Designing a nanobody against a Devosia response regulator domain

A glycine sits just past the end of a strand at the centre of this site, and with no side chain in the way, its backbone lies open to hydrogen bonding. The target is a response regulatory domain-containing protein from an unclassified Devosia, possibly one domain of the full protein, and the binder is a nanobody of 124 residues. The structures and outcomes described here all come from computer predictions of binding, and none has been measured.

Target sequence: MTTLAGKHILVLEDEYLLAMEVVDALEELGAVVVGPAHRIDVALGLLDGSRMDAALLDVNIGGLPSTPVAKRLQDLGIPIVYATGYGVQADVAPGSAIIDKPYTLEQMSAALFTAINGR

Starting nanobody: QVQLQESGGGLVQAGGSLKLSCTASGLTIEYKQMGWFRQIARKKREFVASITPDLGITNYLDSVKGRFIISRDDAKNTLYLQMNSLKPEDTAVYYCAASFNFSPRPRESKADYWGQGTQVTVSS

Predicted complex (target, then binder):
């Protein structure tokens, strides 16, 4: 519990089993998970009133781009790590961290750590 | 300012029913995991029931399953607990809770906001 301890991390991922694995890994690293949200409207609702240190966003949620959530996070100054599918081109904010699916939990945690601390 | 306000507690005879309400202000319950906990005197607060926002999954303490029904009215920003076939062992202070963490195994430590509690007393 050394790299993400006490950090509040939003998870937006429509694939249920992956979301649960991500939550388990983040909690083992000491993070406080916000969500996981499986829909864009739920993620937007969580941004009101929750402390947020970083977000892990799937680029595409149920066939829709996660862009509305990303824009709100950018307006709030919250760093984003995008997860993209193999071969999928995505319109992500310049300078955002991107990890490719399938990713390891080490790749995910390192990207989040860098996004929070390496600005 | 977030507030959760419970109502509907009281004294009831064994076998009776009560319906608890929890109305939120400063917080939209539609996008939160909502739940009920209870504290029996001199014991730790225990989980009673929860409902998730995006899938509507309900969970219940085994001893209340089939007797208690959690529900929500998002338009009224209100959470409910219908308590049927009440037993003296159900006597407790009941607390409404809201969480930004949607754990399938809700825990007291995961709740972000709490109500003041409402007393339920079941006489034998």
């Amino acid at each position: 519990m050394t790299t993400l301890a006490g950090k509040h991390i939003l998870v937006l991922e429509d694939e249920y089993l992956l979301a649960m694995e991500v939550v388990d890994a983040l909690e083992e690293l000491g993070a406080v998970v916000v969500g996981p949200a499986h829909r864009i409207d739920v993620a937007l609702g969580l941004l009101d009133g929750s402390r947020m240190d970083a977000a892990l966003l799937d680029v595409n949620i149920g066939g829709l781009p996660s862009t509305p959530v990303a824009k709100r996070l950018q307006d709030l100054g919250i760093p984003i790590v995008y997860a993209t599918g193999y071969g999928v081109q995505a319109d992500v904010a310049p300078g955002s961290a991107i990890i490719d699916k399938p990713y390891t939990l080490e790749q995910m945690s390192a990207a989040l750590f860098t996004a929070i601390n390496g600005r | 300012q977030v507030q959760l306000q419970e109502s509907g507690g009281g004294l009831v005879q064994a076998g009776g029913s009560l319906k608890l309400s929890c109305t939120a202000s400063g917080l939209t319950i539609e996008y939160k995991q909502m739940g009920w906990f209870r504290q029996i005197a001199r014991k730790k607060r225990e989980f009673v029931a929860s409902i998730t926002p995006d899938l509507g999954i309900t969970n219940y303490l085994d001893s209340v399953k089939g007797r208690f029904i959690i529900s929500r009215d998002d338009a009224k920003n209100t959470l409910y607990l219908q308590m049927n076939s009440l037993k003296p062992e159900d006597t407790a202070v009941y607390y409404c809770a809201a969480s930004f963490n949607f754990s399938p195994r809700p825990r007291e430590s995961k709740a972000d906001y709490w109500g003041q509690g409402t007393q339920v007393t079941v006489s034998s």

Residues are numbered sequentially along each chain, without an antibody numbering scheme. The glycine is target Gly35. To one side of it, a helix presents Tyr16, Met20 and the acidic Asp24 and Glu27. To the other, a loop carrying His38 and Arg39 leads into a helix bearing Val42, Gly45 and Leu46. The nanobody reaches this surface with its three binding loops, CDR1, CDR2 and CDR3. All mutations are in the nanobody, and each variant is compared with the parent sequence, meaning the best design up to that point.

The first variant changes two CDR3 neighbours, Asn101 to Val and Phe102 to Lys, and it ranks worse. In the parent, Asn101 hydrogen bonds to target Glu27 and the backbone of Val33, while Phe102 pairs its backbone with Gly35 and lies against Pro36, Val42 and Leu46. The variant has no reliable predicted placement. Valine cannot make side-chain hydrogen bonds and lysine brings a charge to a greasy patch, so either could be responsible.

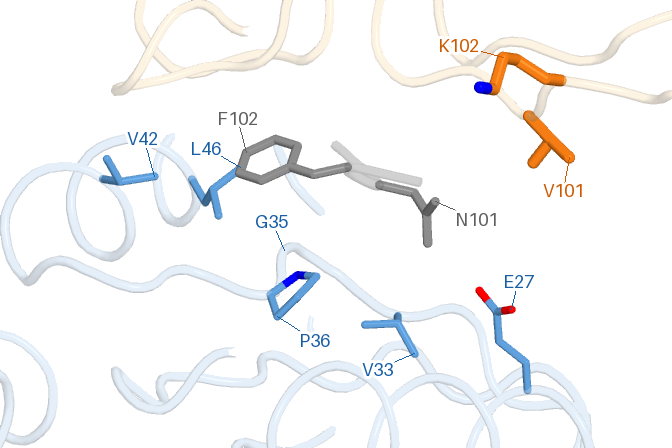
Asn101 to Val and Phe102 to Lys, overlaid on the parent's pose near target Glu27, Val33, Gly35 and Leu46, with old side chains gray, new ones orange and target residues blue. Each close-up shows one of several predicted models, with close polar atoms joined by dashes; the text counts only contacts that most of the models share.

Tyr31 to Asn in CDR1, together with Lys110 to Asn in CDR3, also ranks worse. The tyrosine rests on target Asp41, Val42 and Gly45, and the lysine forms a salt bridge with Glu27. A small, neutral asparagine offers neither a broad ring nor a positive charge, and the model cannot settle on a pose. The two losses cannot be separated here.

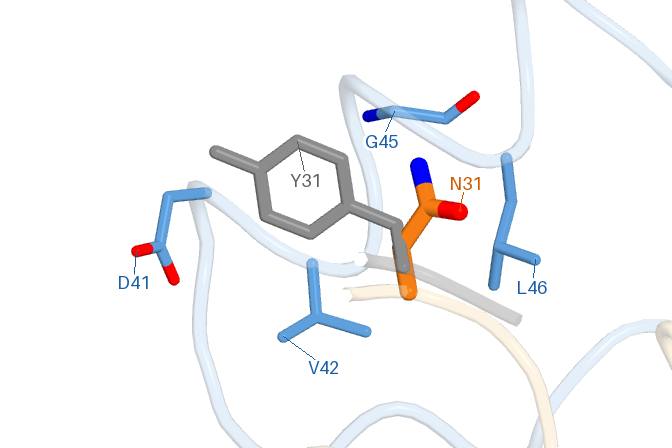
Tyr31 to Asn beside target Asp41, Val42, Gly45 and Leu46.

With the single CDR2 mutation Asp54 to Trp, the design ranks worse. Asp54 nestles against target His38 and Val42 and hydrogen bonds with the backbone of the His38 and Arg39 loop. Tryptophan leaves the placement uncertain, probably because its bulky ring fits poorly and lacks a carboxylate to accept hydrogen bonds. The starting sequence remains the parent.

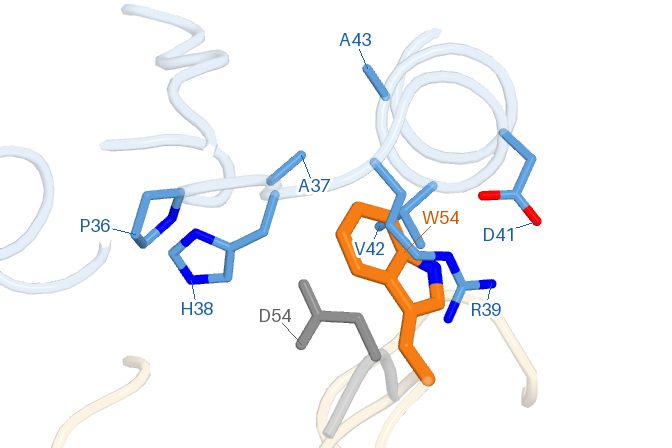
Asp54 to Trp, overlaid on the parent's pose near target His38, Arg39 and Val42.

Phe102 to Leu, made alone in CDR3, ranks better. Leucine keeps the backbone pairing with target Gly35 and still touches Leu46, although it gives up the ring's contacts with Pro36 and Val42. Elsewhere, nanobody Asp54 trades its backbone hydrogen bonds for a salt bridge with Arg39, Tyr113 reaches the backbone of target Gly49, and Asn101 lets go of Val33. A smaller hydrophobic side chain may allow the loops to seat more comfortably. Leu102 is carried forward.

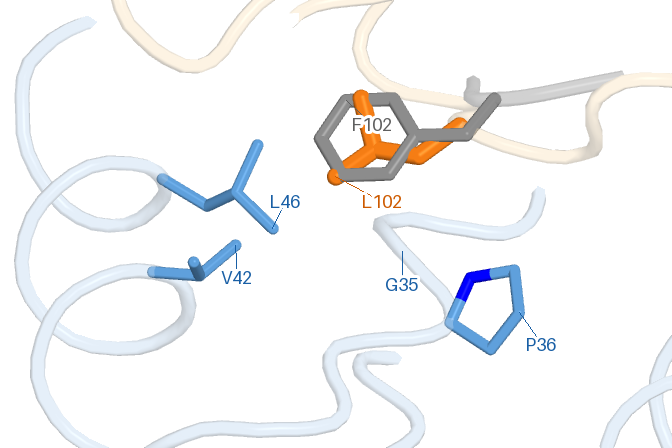
Phe102 to Leu among target Gly35, Pro36, Val42 and Leu46.

Changing Gln33 to Ser in CDR1 leaves the ranking about the same. Neither side chain makes a lasting contact with the target, which probably explains the indifference. Neighbouring Lys32 picks up a hydrogen bond to the backbone of target Asp48 without evident benefit, and the parent keeps Gln33.

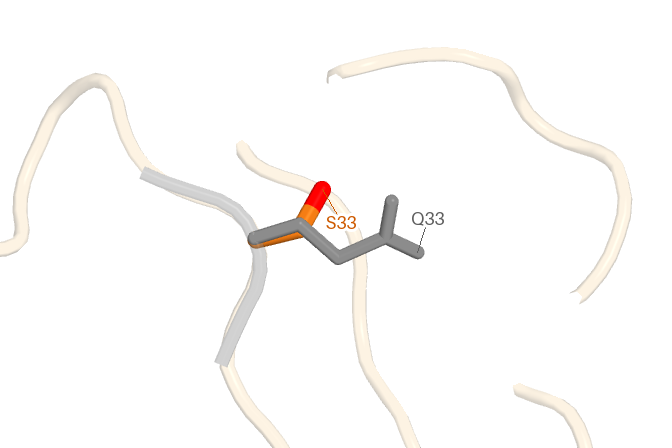
Gln33 to Ser, with no target residue near enough to be drawn.

The next variant combines Lys32 to Tyr in CDR1 with Tyr113 to Trp in CDR3, and ranks better. Tyr32 retains the lysine's contact with target Leu46 but not its hydrogen bond to Gly45, and Trp113 only grazes Gly49, where tyrosine makes a hydrogen bond. Nanobody Phe100 shifts from Gly49 and Ser50 toward target Val32, Asp54 regains the His38 backbone, and Glu30 comes near the like-charged Asp41. An aromatic ring may suit Leu46, but these contacts do not clearly account for the gain. Both mutations join the parent sequence.

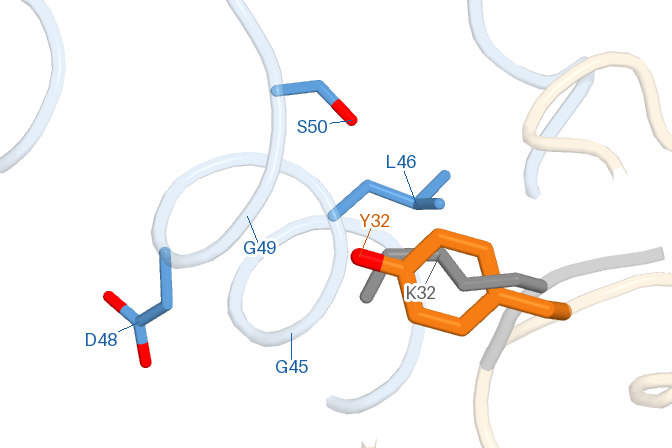
Lys32 to Tyr beside target Gly45, Leu46 and Asp48.

Ser103 to Lys and Pro104 to Met, side by side in CDR3, produce a variant that ranks far worse. Both original residues lie against target Met20, and the proline also touches Tyr16. No dependable pose emerges. Proline restricts the backbone, so replacing it may loosen the loop, though the lysine could also be at fault.

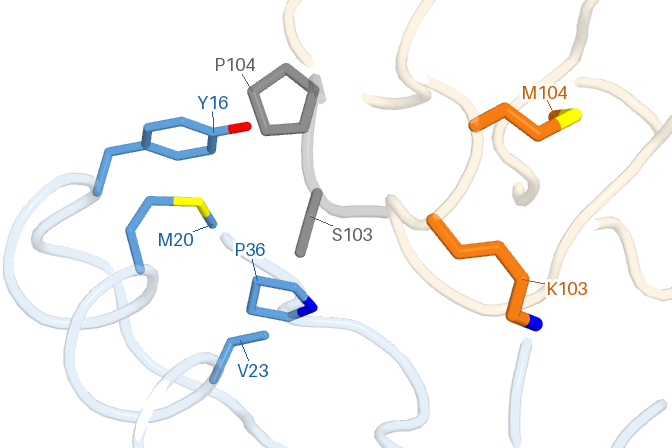
Ser103 to Lys and Pro104 to Met, overlaid on the parent's pose near target Tyr16, Met20, Val23 and Pro36.

Pairing Asp54 to Glu in CDR2 with Ser103 to Arg in CDR3 ranks better. The longer glutamate loses the salt bridge with target Arg39, but hydrogen bonds to the backbone of both His38 and Arg39 and spreads over Ala37 and Val42. Arg103 reaches beyond the serine's contact with Met20 to form salt bridges with Asp24 and Glu27, while nanobody Arg105 gives up its own bridge to Asp24. Both mutations look chemically well matched, and both are kept. Positive charge at 103 is evidently tolerated, which casts more suspicion on the proline replacement in the previous variant.

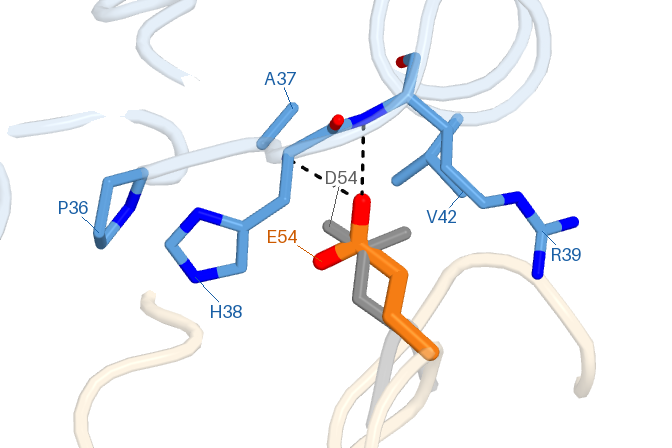
Asp54 to Glu against target Ala37, His38, Arg39 and Val42.

When Ile57 to Tyr in CDR2 accompanies Arg107 to Asp in CDR3, the result ranks worse. Tyrosine leans on target Tyr16 just as isoleucine does. Arg107, however, has a salt bridge with Glu27, and the aspartate makes no persistent contact. Reversing a charge near an acidic helix is the likelier cause, although it is not tested alone.

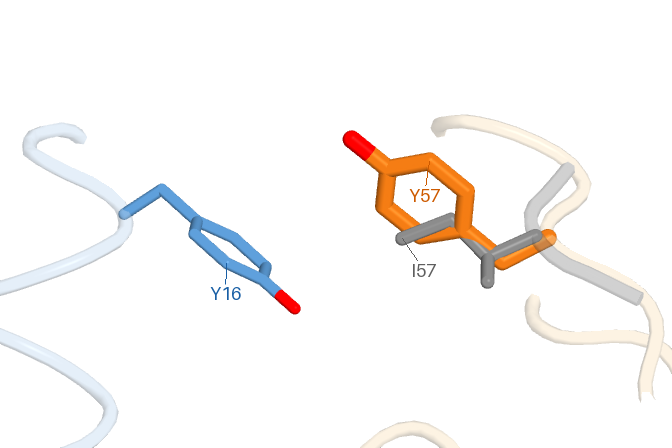
Ile57 to Tyr next to target Tyr16.

Gln33 to Ser returns, now with Phe100 to Arg in CDR3, and the variant ranks about level with the parent. Position 33 again stays clear of the target. Phe100 covers target Val32 and Val34 and pairs its backbone with Gly35. Arginine keeps that pairing and the Val34 contact, extends along Leu46 and Ser50, and hydrogen bonds to His8 and the backbone of Arg51. Nanobody Tyr32 also gains a hydrogen bond to Asp48. The added polar contacts may only offset the loss of the ring, and neither mutation is adopted.

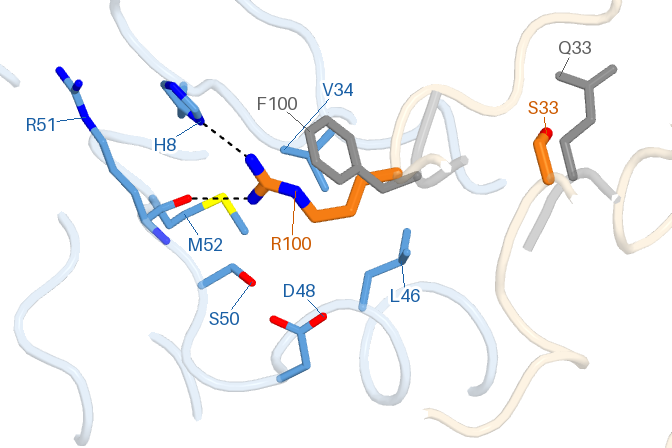
Phe100 to Arg and Gln33 to Ser, with target His8, Val34, Leu46, Ser50 and Arg51.

A variant carrying Leu55 to Val in CDR2 and Leu102 to Phe in CDR3 ranks far worse. In the parent, Leu55 touches target Tyr16 and Leu102 sits over Gly35 and Pro36, but the variant cannot be placed with confidence. The shorter valine may fall short of Tyr16. Phenylalanine is compatible with the starting pose yet ranks below leucine in the earlier direct comparison, so both mutations may contribute.

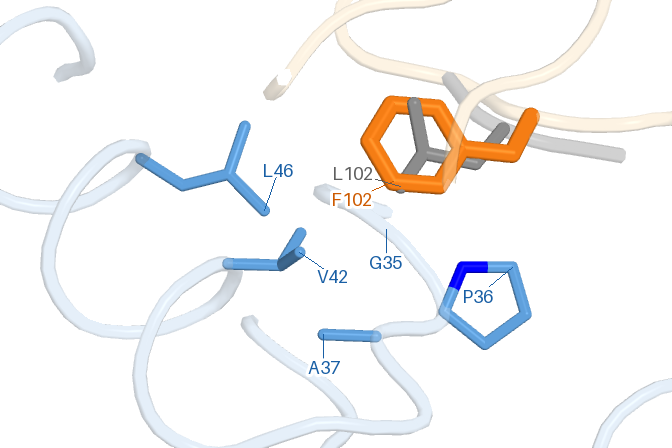
Leu102 to Phe near target Gly35, Pro36, Val42 and Leu46.

Tyr31 to Phe and Tyr32 to Arg in CDR1, plus Arg103 to Val in CDR3, together rank worse. Phe31 preserves the contacts with target Asp41, Val42 and Gly45. Arg32 still touches Leu46 and adds hydrogen bonds to the backbone of Gly45 and Asp48. Val103 settles against Met20 and Val23 but forfeits the salt bridges to Asp24 and Glu27, with nanobody Arg105 recovering only Asp24. Glu54 also slips away from target Ala37 and packs less against Arg39. The lost charge at 103 is a plausible cause, though it is not isolated.

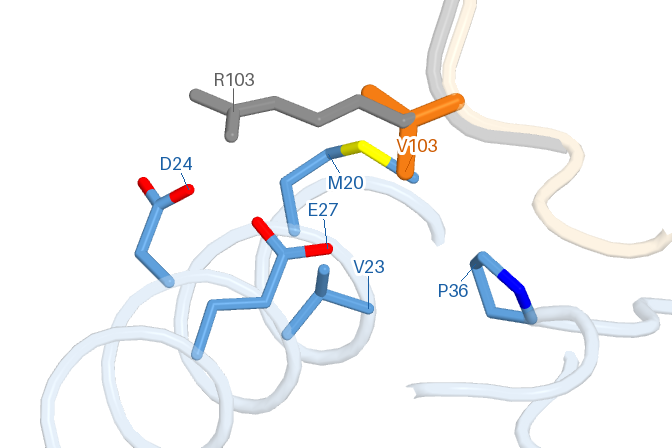
Arg103 to Val facing target Met20, Val23, Asp24 and Glu27.

Leu55 to Thr with Leu102 to Glu ranks far worse. The parent's leucines provide hydrophobic contact with target Tyr16 and with Gly35 and Pro36, respectively, and without them no trustworthy pose is found. Threonine is shorter and more polar, while glutamate would probably pay to shed water on this nonpolar surface. Both leucines stay.

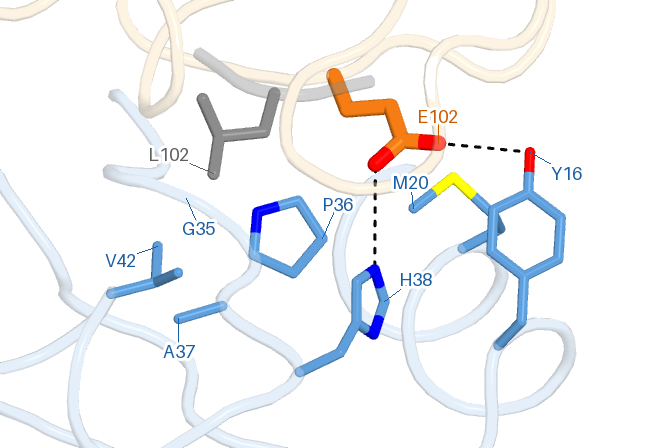
Leu102 to Glu near target Gly35, Pro36 and Val42.

Phe100 to Arg appears again, this time with Ala111 to Val in CDR3, and the pair ranks better. As before, arginine leaves target Val32, keeps Val34 and Gly35, and reaches His8, Ser50 and the Arg51 backbone, while nanobody Tyr32 bonds to Asp48. Lys110 also regains its salt bridge with target Glu27. Position 111 has no stable target contact as either residue. Because Arg100 brings no gain alongside Ser33, valine may be helping indirectly by shaping the loop. Both mutations pass into the parent sequence.

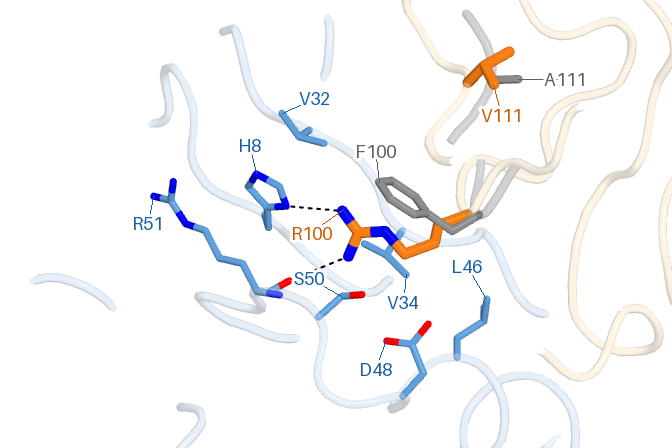
Phe100 to Arg and Ala111 to Val, with target His8, Val32, Val34, Ser50 and Arg51.

Mutating Tyr31 to His in CDR1 and Asn101 to Lys in CDR3 gives a design that ranks far worse. Tyr31 covers the target helix around Val42 and Asn101 hydrogen bonds to Glu27, whereas the variant has no convincing pose. Histidine offers a smaller, more polar ring. Lysine might seem a natural partner for Glu27, but it may be too long for a position so close to the target's strand.

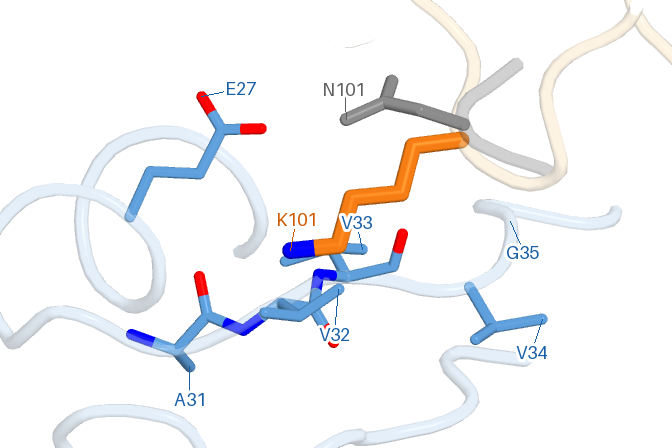
Asn101 to Lys, overlaid on the parent's pose near target Glu27, Val33, Val34 and Gly35.

Gly56 to Asp in CDR2, with Pro106 to Met and Lys110 to Leu in CDR3, ranks better. Positions 56 and 106 make no consistent target contact before or after. Leu110 gives up the salt bridge and merely brushes target Glu27 and Val32. Nanobody Asn101 recovers its hydrogen bond to the Val33 backbone, while Arg100 loses His8 and Arg103 loses its touch on Met20. The contacts leave the gain largely unexplained, but Lys110 appears dispensable here, perhaps because Arg103 and Arg107 already pair with Glu27. All three mutations are kept.

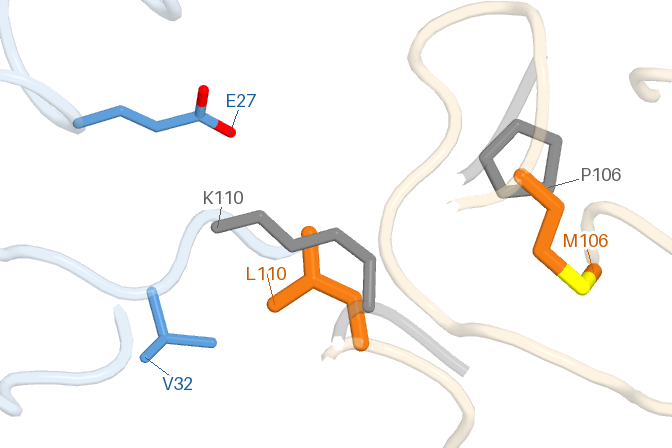
Lys110 to Leu and Pro106 to Met, with target Glu27 and Val32.

That variant is the best design overall. It ranks far better than the starting nanobody, and its interface is predicted with confidence.

Final nanobody: QVQLQESGGGLVQAGGSLKLSCTASGLTIEYYQMGWFRQIARKKREFVASITPELDITNYLDSVKGRFIISRDDAKNTLYLQMNSLKPEDTAVYYCAASRNLRPRMRESLVDWWGQGTQVTVSS

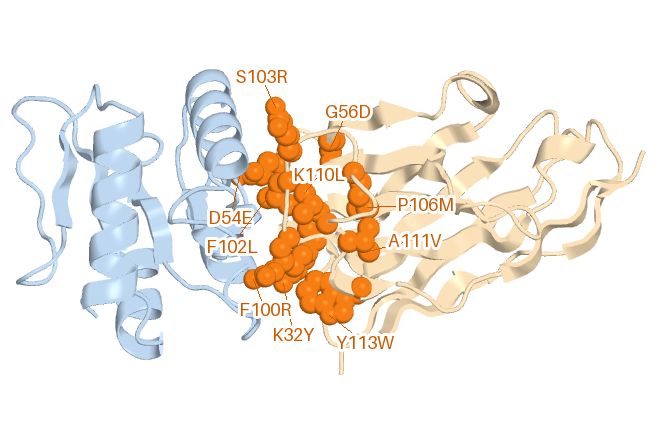
The whole final complex, with the target pale blue, the nanobody pale orange and the side chains that differ from the start as orange spheres.

The predictions favor a CDR3 that pairs its backbone with target Gly35 through positions 100 and 102. Leucine is preferred to phenylalanine at 102, asparagine at 101 links Glu27 and Val33, and either phenylalanine or arginine can cover Val34 from 100. The acidic Asp24 and Glu27 are well matched by arginines at 103 and 107, with Pro104 resting on Met20. In the other loops, the favored arrangement has a six-membered aromatic ring at 31 over Val42 and Gly45, tyrosine at 32 on Leu46, a carboxylate at 54 against the His38 and Arg39 backbone, and hydrophobic residues at 55 and 57 on Tyr16.

The clearest thing to avoid is a bulky tryptophan at 54. The predictions also disfavor variants with a charge at 102, an acid at 107, smaller or more polar residues at 31 and 55, or replacements for Asn101 and Pro104, although that evidence comes from mutations made in combination.